# Fitting an antibody Fv to a Bacillota (Fe-S)-binding protein

A surface that mixes acidic, basic and nonpolar side chains poses an awkward chemical problem. A binder must cover the nonpolar patches without stranding a charge or forcing like charges together. Here that surface belonged to an (Fe-S)-binding protein from Bacillota, possibly a single domain of it, and the binder was an antibody Fv. All structures and binding outcomes below were computed predictions, not assay results.

Target sequence: MEKAELYEMFQKGLASVAGECCLASKADLAAVLVEIFRKKDTQEVAIVESPLLKDTGVVSALKAAGIKTDTDYIRKNAPDDKGGVTEADYGIANLGSLVQMKDNVDDRIVETVADVYVGIVKLSKIVDTFDTMIDIMAETKPFPKFAGIITGPSRTADIECVGTVGVHGPRQYSVVVVKDA

Starting Fv: VH: DVQLQESGPSLVKPSQTLSLTCSVTGDSDSSNALSWIRKFPGNRLEYMGYVYDEEITIYNPSLKSRISITRDTSKNQYYLDLNSVTTEDTATYYCANHDLEYWGQGTLVTVSA VL: DIVLTQSPATLSVTPGNSVSLSCRASQSVRVLLHWYQQKSHESPRLLIKAASIRESGIPSRFSGSGSGTDFTLSINSVETEDFGMYFCQQSYNLIFTFGGGTKLEIK

Predicted structure:
Amino acid sequence: MEKAELYEMFQKGLASVAGECCLASKADLAAVLVEIFRKKDTQEVAIVESPLLKDTGVVSALKAAGIKTDTDYIRKNAPDDKGGVTEADYGIANLGSLVQMKDNVDDRIVETVADVYVGIVKLSKIVDTFDTMIDIMAETKPFPKFAGIITGPSRTADIECVGTVGVHGPRQYSVVVVKDA
Amino acid sequence: DVQLQESGPSLVKPSQTLSLTCSVTGDSDSSNALSWIRKFPGNRLEYMGYVYDEEITIYNPSLKSRISITRDTSKNQYYLDLNSVTTEDTATYYCANHDLEYWGQGTLVTVSA
Amino acid sequence: DIVLTQSPATLSVTPGNSVSLSCRASQSVRVLLHWYQQKSHESPRLLIKAASIRESGIPSRFSGSGSGTDFTLSINSVETEDFGMYFCQQSYNLIFTFGGGTKLEIK
Repeated sequence: MEKAELYEMFQKGLASVAGECCLASKADLAAVLVEIFRKKDTQEVAIVESPLLKDTGVVSALKAAGIKTDTDYIRKNAPDDKGGVTEADYGIANLGSLVQMKDNVDDRIVETVADVYVGIVKLSKIVDTFDTMIDIMAETKPFPKFAGIITGPSRTADIECVGTVGVHGPRQYSVVVVKDA
Repeated sequence: DVQLQESGPSLVKPSQTLSLTCSVTGDSDSSNALSWIRKFPGNRLEYMGYVYDEEITIYNPSLKSRISITRDTSKNQYYLDLNSVTTEDTATYYCANHDLEYWGQGTLVTVSA
Repeated sequence: DIVLTQSPATLSVTPGNSVSLSCRASQSVRVLLHWYQQKSHESPRLLIKAASIRESGIPSRFSGSGSGTDFTLSINSVETEDFGMYFCQQSYNLIFTFGGGTKLEIK
């Protein structure tokens, strides 16, 4: 399936679970994040930095916009920060879902507690169906300590590895798909 | 710094394939993406398509199966092929990199019998 | 397709005066709206990216504003080198679209 079709399917899937979706390049990613958080009057954001988020200067851009940005002590800071950013490992187009496959719990904490959550996923990491995602998981070695699927603020599901603490997800859920990563 | 230069024929006959080359000099990791844009007589700009590495290719639906954008990484060149051209394909063709920050000089291609 | 409507089509101005160019999108493009200048026999030149971020080397007399559907390019104290075509472009969708352009010309 061509990537344009996957993106359109992902956008529709995400909308069906009350999420928002837009495209950005690496060059635009920081500006899109600043716009989202400013529009929601978010003054403090917790970010789990990935190589992509470091390379795009998101932390510096948010700080320059007057938004307090925390990259350390996520367990303590994320509940108070109101905003949150993580990069997902995959997206599932027909579900509008993000997939985390990590050894660290920080991503899941941010995704669970933030009021305004923005998930980042590379266009190259969007797959068509849940079955395709299961095949990828089955071939992953070593399997990460945590795997979870995020489908939206009120419909988040944990399919195999339960690390959910039984809290509601964010009130605002957006995904930015990075088209040149 | 990145520099882009289009090359190819300036005249193509109807029903033939328009083939252009974009040569990229200078380098950065952000230059893995290349777009083709054309400007028609009357100053209308049309985004034709985009390639990122060999994995992602995105084409304007208006060009459907007529368009192909490919890359030769060994020569740092990108190619535009537009099949079955008509006089309505007469335009100045540009290549541009990463989010259209750097543009080539443009090359006028006339489609005429 | 996201249609970008630029107005006015032509804007005549005496050098030294200030102008504003409008771009309206048929749906929200958030801040993913960019402005280009194109002079005769030249390639388009990126002026403003992401609605309000001036590109390196662009004079401070150029500024951009807006989000969603309504965007403005402002040129304070127009200089003779500023005359030419101005285009807006959205990158919100996979397929970019451009506005029809505004011609800035000497009055």

Numbering is sequential along each chain rather than following an antibody scheme. Binder residues are marked VH or VL, and unmarked residues belong to the target.

At the start, CDR-L1 lay along the target helix bearing D28, V32 and E35, while CDR-L3 reached A4, Y7, L23 and K179. CDR-H2 and CDR-H3 gathered around the target's tail, K179 to A181. Each mutant was made from the best design so far, the incumbent, and compared with it.

## 1. VL position 31

Once VL was changed from V to I at position 31, the predicted interaction with the target was strengthened. In CDR-L1, the valine had rested against E35, whereas isoleucine also reached A31. Its extra carbon probably covered more of the helix while preserving the branch next to the backbone. This mutant became the incumbent.

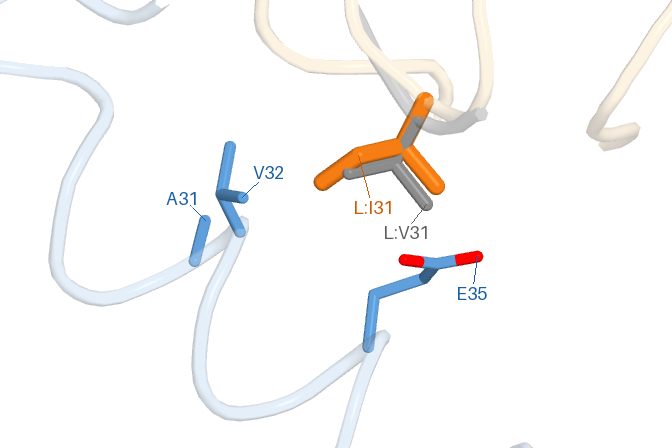
The VL change from V to I at position 31 beside target A31, V32 and E35, with the old side chain gray, the new one orange and target residues blue. Each close-up shows one of several predicted models, with close polar atoms joined by dashes; only those that persist from model to model count as bonds in the text.

## 2. VL positions 30 and 32

After VL was changed from R to T at position 30 and from L to F at position 32, the binder was expected to bind far more loosely. VL R30 had formed salt bridges with E20 and E35 and touched C22, while VL L32 had lain against D28 and V32. The mutant could not be placed reliably on the target. Lost charge pairing or aromatic crowding could have been responsible, and both changes were dropped.

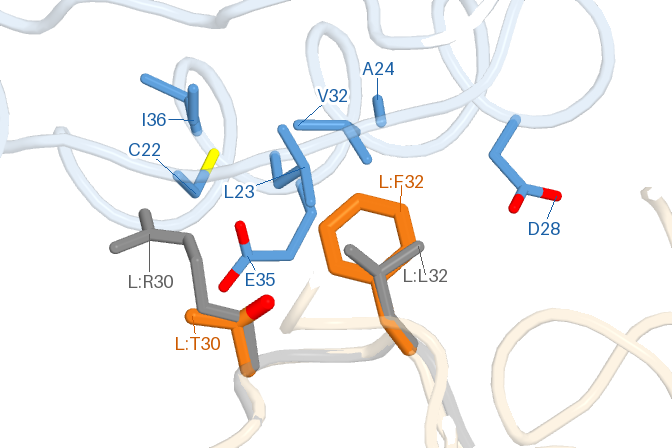
The VL changes from R to T at position 30 and L to F at position 32, overlaid on the earlier pose near target C22, D28, V32 and E35.

## 3. VH position 99

The mutant with D to I at VH position 99 showed reduced predicted binding. The CDR-H3 aspartate had hydrogen-bonded to S25, although it sat near the similarly charged D28 and D180. Isoleucine removed both the repulsion and the bond, and touched A27 instead. A bulky nonpolar group apparently suited this polar spot poorly, and the incumbent stayed.

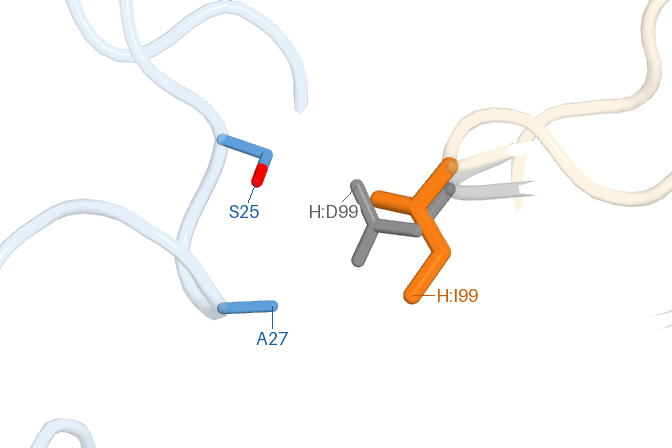
The VH change from D to I at position 99, with target S25 and A27.

## 4. VH position 52 and VL position 31

With Y to K at VH position 52 and I to F at VL position 31, the modelled interaction was severely undermined. VH Y52 had covered D180 and A181 and hydrogen-bonded to the D180 backbone, while VL I31 had met A31 and E35. No dependable binding arrangement emerged. Either losing one ring or adding the other might have spoiled the fit, and neither change was kept.

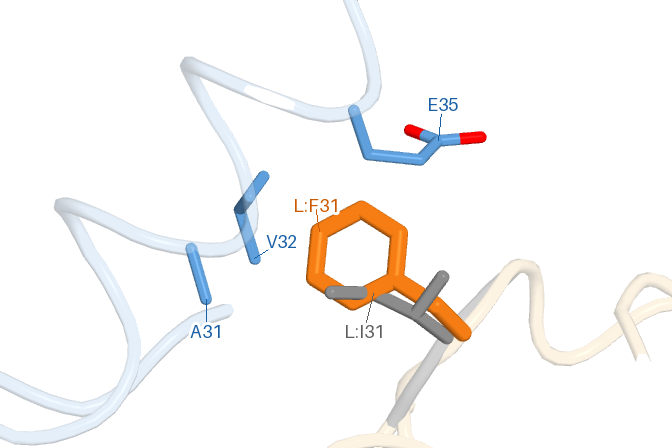
The VL change from I to F at position 31, overlaid on the earlier pose beside target A31, V32 and E35.

## 5. VH position 50

After the change from Y to F at VH position 50, the Fv was predicted to bind more loosely. The CDR-H2 tyrosine had hydrogen-bonded to the K179 backbone, but phenylalanine only grazed K179 and D180. Since the two differ by just a hydroxyl, that bond probably mattered. Tyrosine was retained.

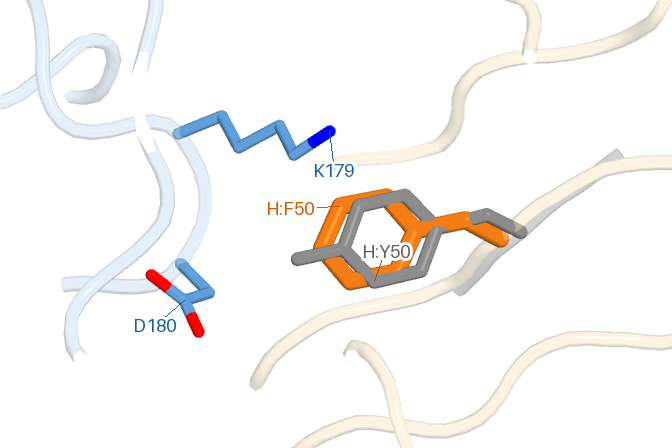
The VH change from Y to F at position 50, with target K179 and D180.

## 6. VH position 99

The mutant carrying D to Y at VH position 99 showed greatly reduced binding in the prediction. No trustworthy pose was found, so nothing could be identified as replacing the aspartate's bond to S25. Together with the isoleucine result, this suggested little room for bulk. The change was discarded.

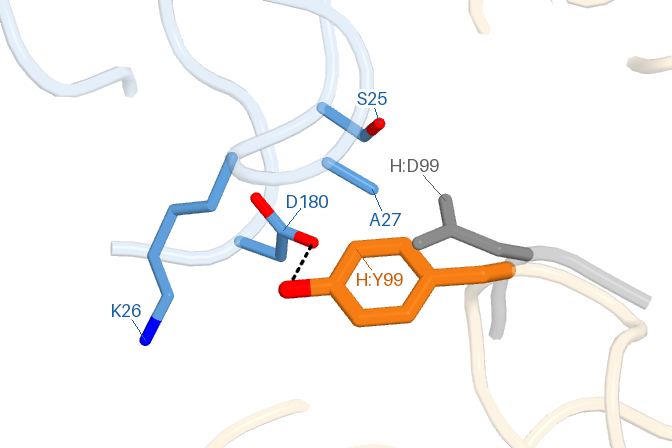
The VH change from D to Y at position 99, with target S25, K26, A27 and D180.

## 7. VL position 30

Once R became W at VL position 30, the computed interaction was greatly weakened. Tryptophan could not reproduce the salt bridges to E20 and E35, and the mutant's placement was uncertain. Both mutants that removed this arginine had fared badly, consistent with a need for positive charge, though the indole's size may also have hurt. The incumbent stood.

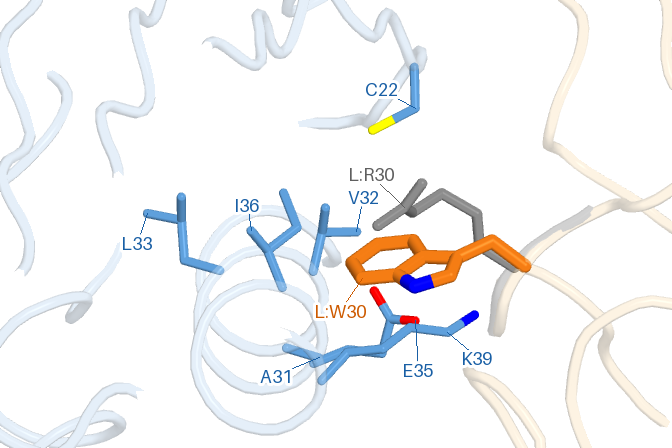
The VL change from R to W at position 30, overlaid on the earlier pose near target C22, V32, E35 and K39.

## 8. VH positions 57 and 99

After VH was changed from T to V at position 57 and from D to G at position 99, the binder was expected to bind tighter. VH position 57, in CDR-H2, made no lasting target contact before or after. Glycine gave up the bond to S25 and made no stable contact itself, while VL N93 gained a backbone hydrogen bond to K179.

Removing a charge near D28 and D180 without adding bulk would explain why this mutant differed from the isoleucine and tyrosine ones. Neither change was tested alone, however, so credit could not be assigned. Both entered the new incumbent.

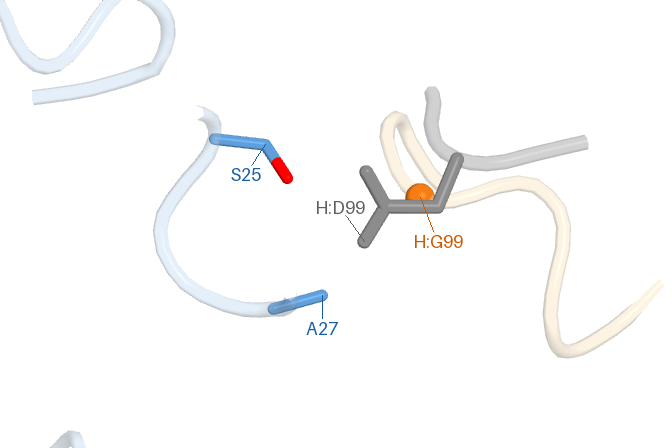
The VH change from D to G at position 99, with target S25 and A27.

## 9. VH position 52

The mutant with Y to E at VH position 52 showed much poorer predicted binding. The tyrosine had lain over D180 and A181, and without it the Fv found no convincing position. Glutamate might have repelled D180, but the earlier lysine mutant had also fared badly, albeit with a second change. Loss of the broad ring was a plausible common cause, and the tyrosine stayed.

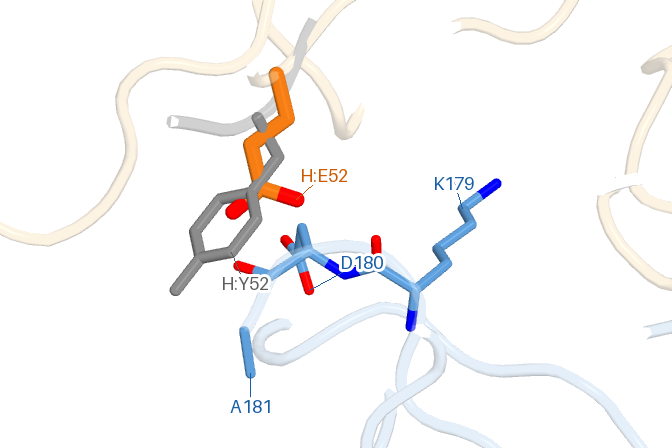
The VH change from Y to E at position 52, with target K179, D180 and A181.

## 10. VH position 98

Once H was changed to E at VH position 98, the modelled interaction deteriorated sharply. The CDR-H3 histidine had nestled against S25, K179 and D180. Glutamate still touched D180 but brought a negative charge beside it, and the backbone hydrogen bonds from VL S91 and VL N93 to K179 disappeared. Repulsion seemed to have disturbed the grip on the whole tail, and the change was rejected.

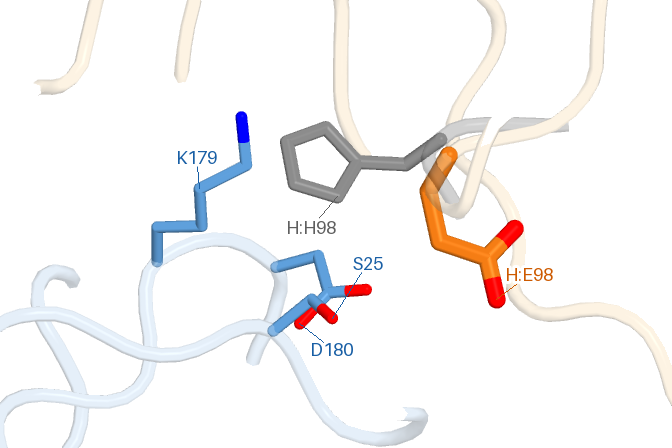
The VH change from H to E at position 98, with target S25, K179 and D180.

## 11. VL position 96

After the change from F to D at VL position 96, tighter binding was predicted. The CDR-L3 phenylalanine had merely leaned on K179, whereas aspartate formed a salt bridge with it. VH H98 also gained a hydrogen bond to D180. An acid probably helped here because it met the lysine's charge, whereas the one at VH position 98 had faced another acid. This mutant became the incumbent.

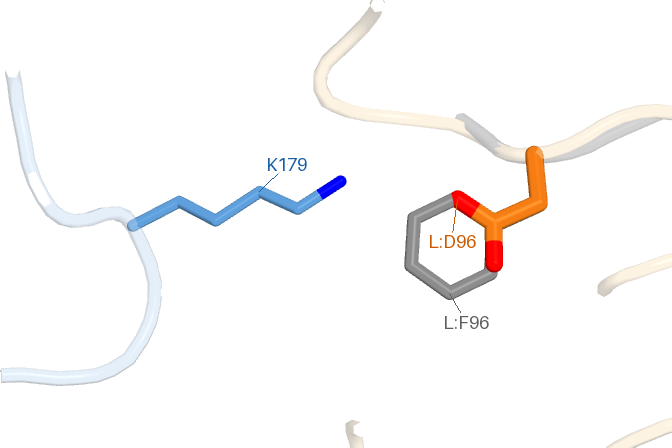
The VL change from F to D at position 96, with target K179.

## 12. VH position 50 and VL position 91

The mutant combining Y to L at VH position 50 with S to H at VL position 91 showed a steep fall in predicted binding. VH Y50 had touched K179 and bonded to its backbone. VL S91, in CDR-L3, had hydrogen-bonded to D28 and, through its backbone, to K179. The mutant yielded no credible pose. Leucine lacked the hydroxyl and histidine may have crowded the serine's space, but their effects could not be separated. Both were dropped.

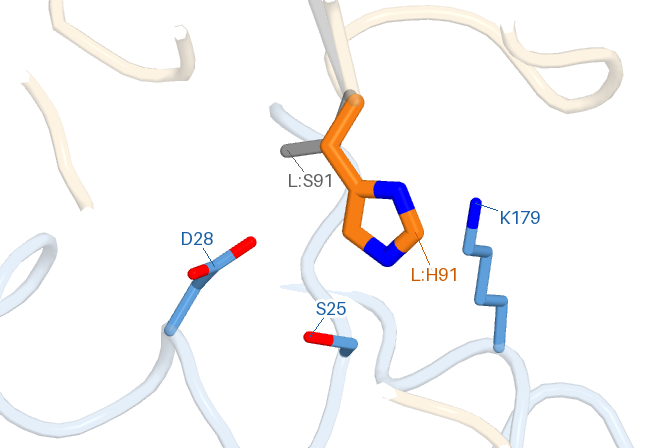
The VL change from S to H at position 91, with target S25, D28 and K179.

## 13. VL position 94

Once L was shortened to V at VL position 94, the predicted interaction was weakened. Valine kept the leucine's contacts with A4, Y7 and L23 but no longer reached K179. The lost reach apparently outweighed a contact gained between VL R30 and C22, and leucine remained.

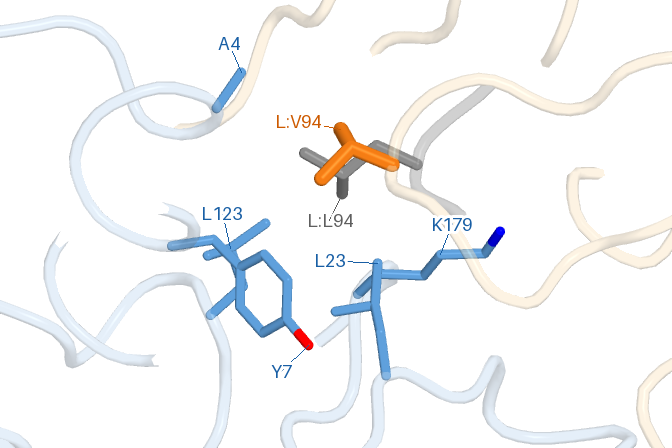
The VL change from L to V at position 94, with target A4, Y7, L23, L123 and K179.

## 14. VL position 31

After the change from I to L at VL position 31, the binder was expected to hold more loosely. Isoleucine by then touched A31, V32 and E35, whereas leucine met only E35. As the two are isomers, the position of the branch probably decided the fit. The incumbent was kept.

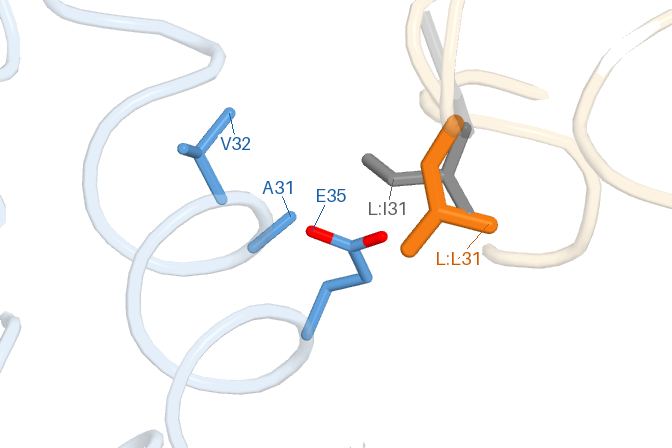
The VL change from I to L at position 31, with target A31, V32 and E35.

## 15. VL position 31

The mutant with I to H at VL position 31 showed far weaker computed binding. Histidine touched E35 and hydrogen-bonded to it, but lost A31 and V32. The new bond apparently could not repay the lost nonpolar contact, and the change was not adopted.

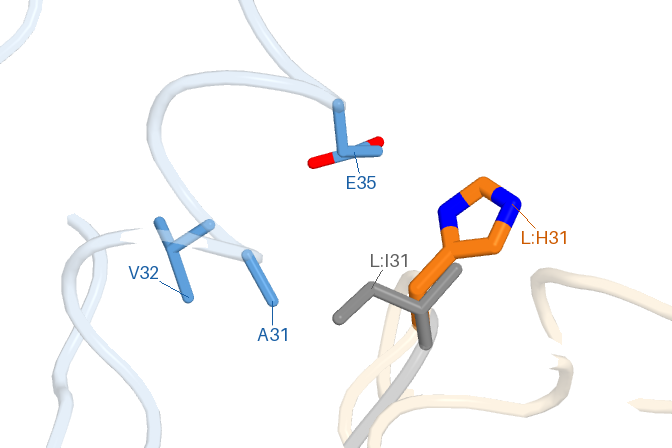
The VL change from I to H at position 31, with target A31, V32 and E35.

## What the target asked of a binder

The best design was mutant 11, with a confidently modelled interface and far better predicted binding than the start. It carried T to V at position 57 and D to G at position 99 in VH, and V to I at position 31 and F to D at position 96 in VL.

Final Fv: VH: DVQLQESGPSLVKPSQTLSLTCSVTGDSDSSNALSWIRKFPGNRLEYMGYVYDEEIVIYNPSLKSRISITRDTSKNQYYLDLNSVTTEDTATYYCANHGLEYWGQGTLVTVSA VL: DIVLTQSPATLSVTPGNSVSLSCRASQSVRILLHWYQQKSHESPRLLIKAASIRESGIPSRFSGSGSGTDFTLSINSVETEDFGMYFCQQSYNLIDTFGGGTKLEIK

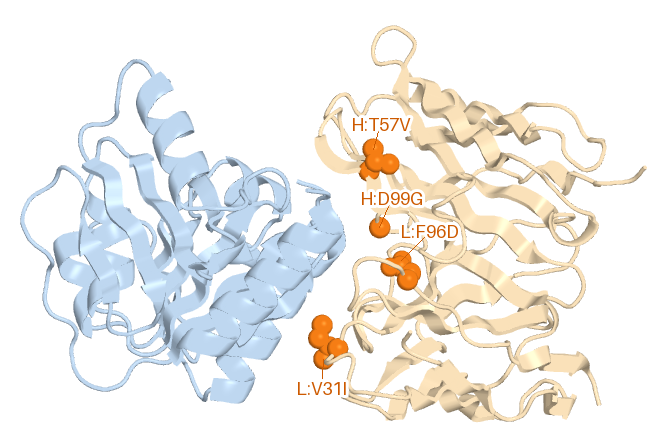
The final complex, with the target pale blue, the binder pale orange and side chains that differ from the start as orange spheres.

The predictions favored a close, largely polar grip on the target's tail. K179 was met by an acid at VL position 96, the hydroxyl of VH Y50 and the backbones of VL S91 and VL N93. D180 suited the ring of VH Y52 and a hydrogen bond from VH H98. Glycine at VH position 99 was favored, though tested only alongside valine at VH position 57.

On the helices, the predictions favored arginine at VL position 30 opposite E35, isoleucine at VL position 31 against A31 and V32, and a leucine at VL position 94 long enough to span A4, Y7, L23 and K179. They disfavored acids beside D180, bulk at VH position 99, loss of either CDR-H2 tyrosine or of VL R30, and trading a close nonpolar fit at VL position 31 for a hydrogen bond.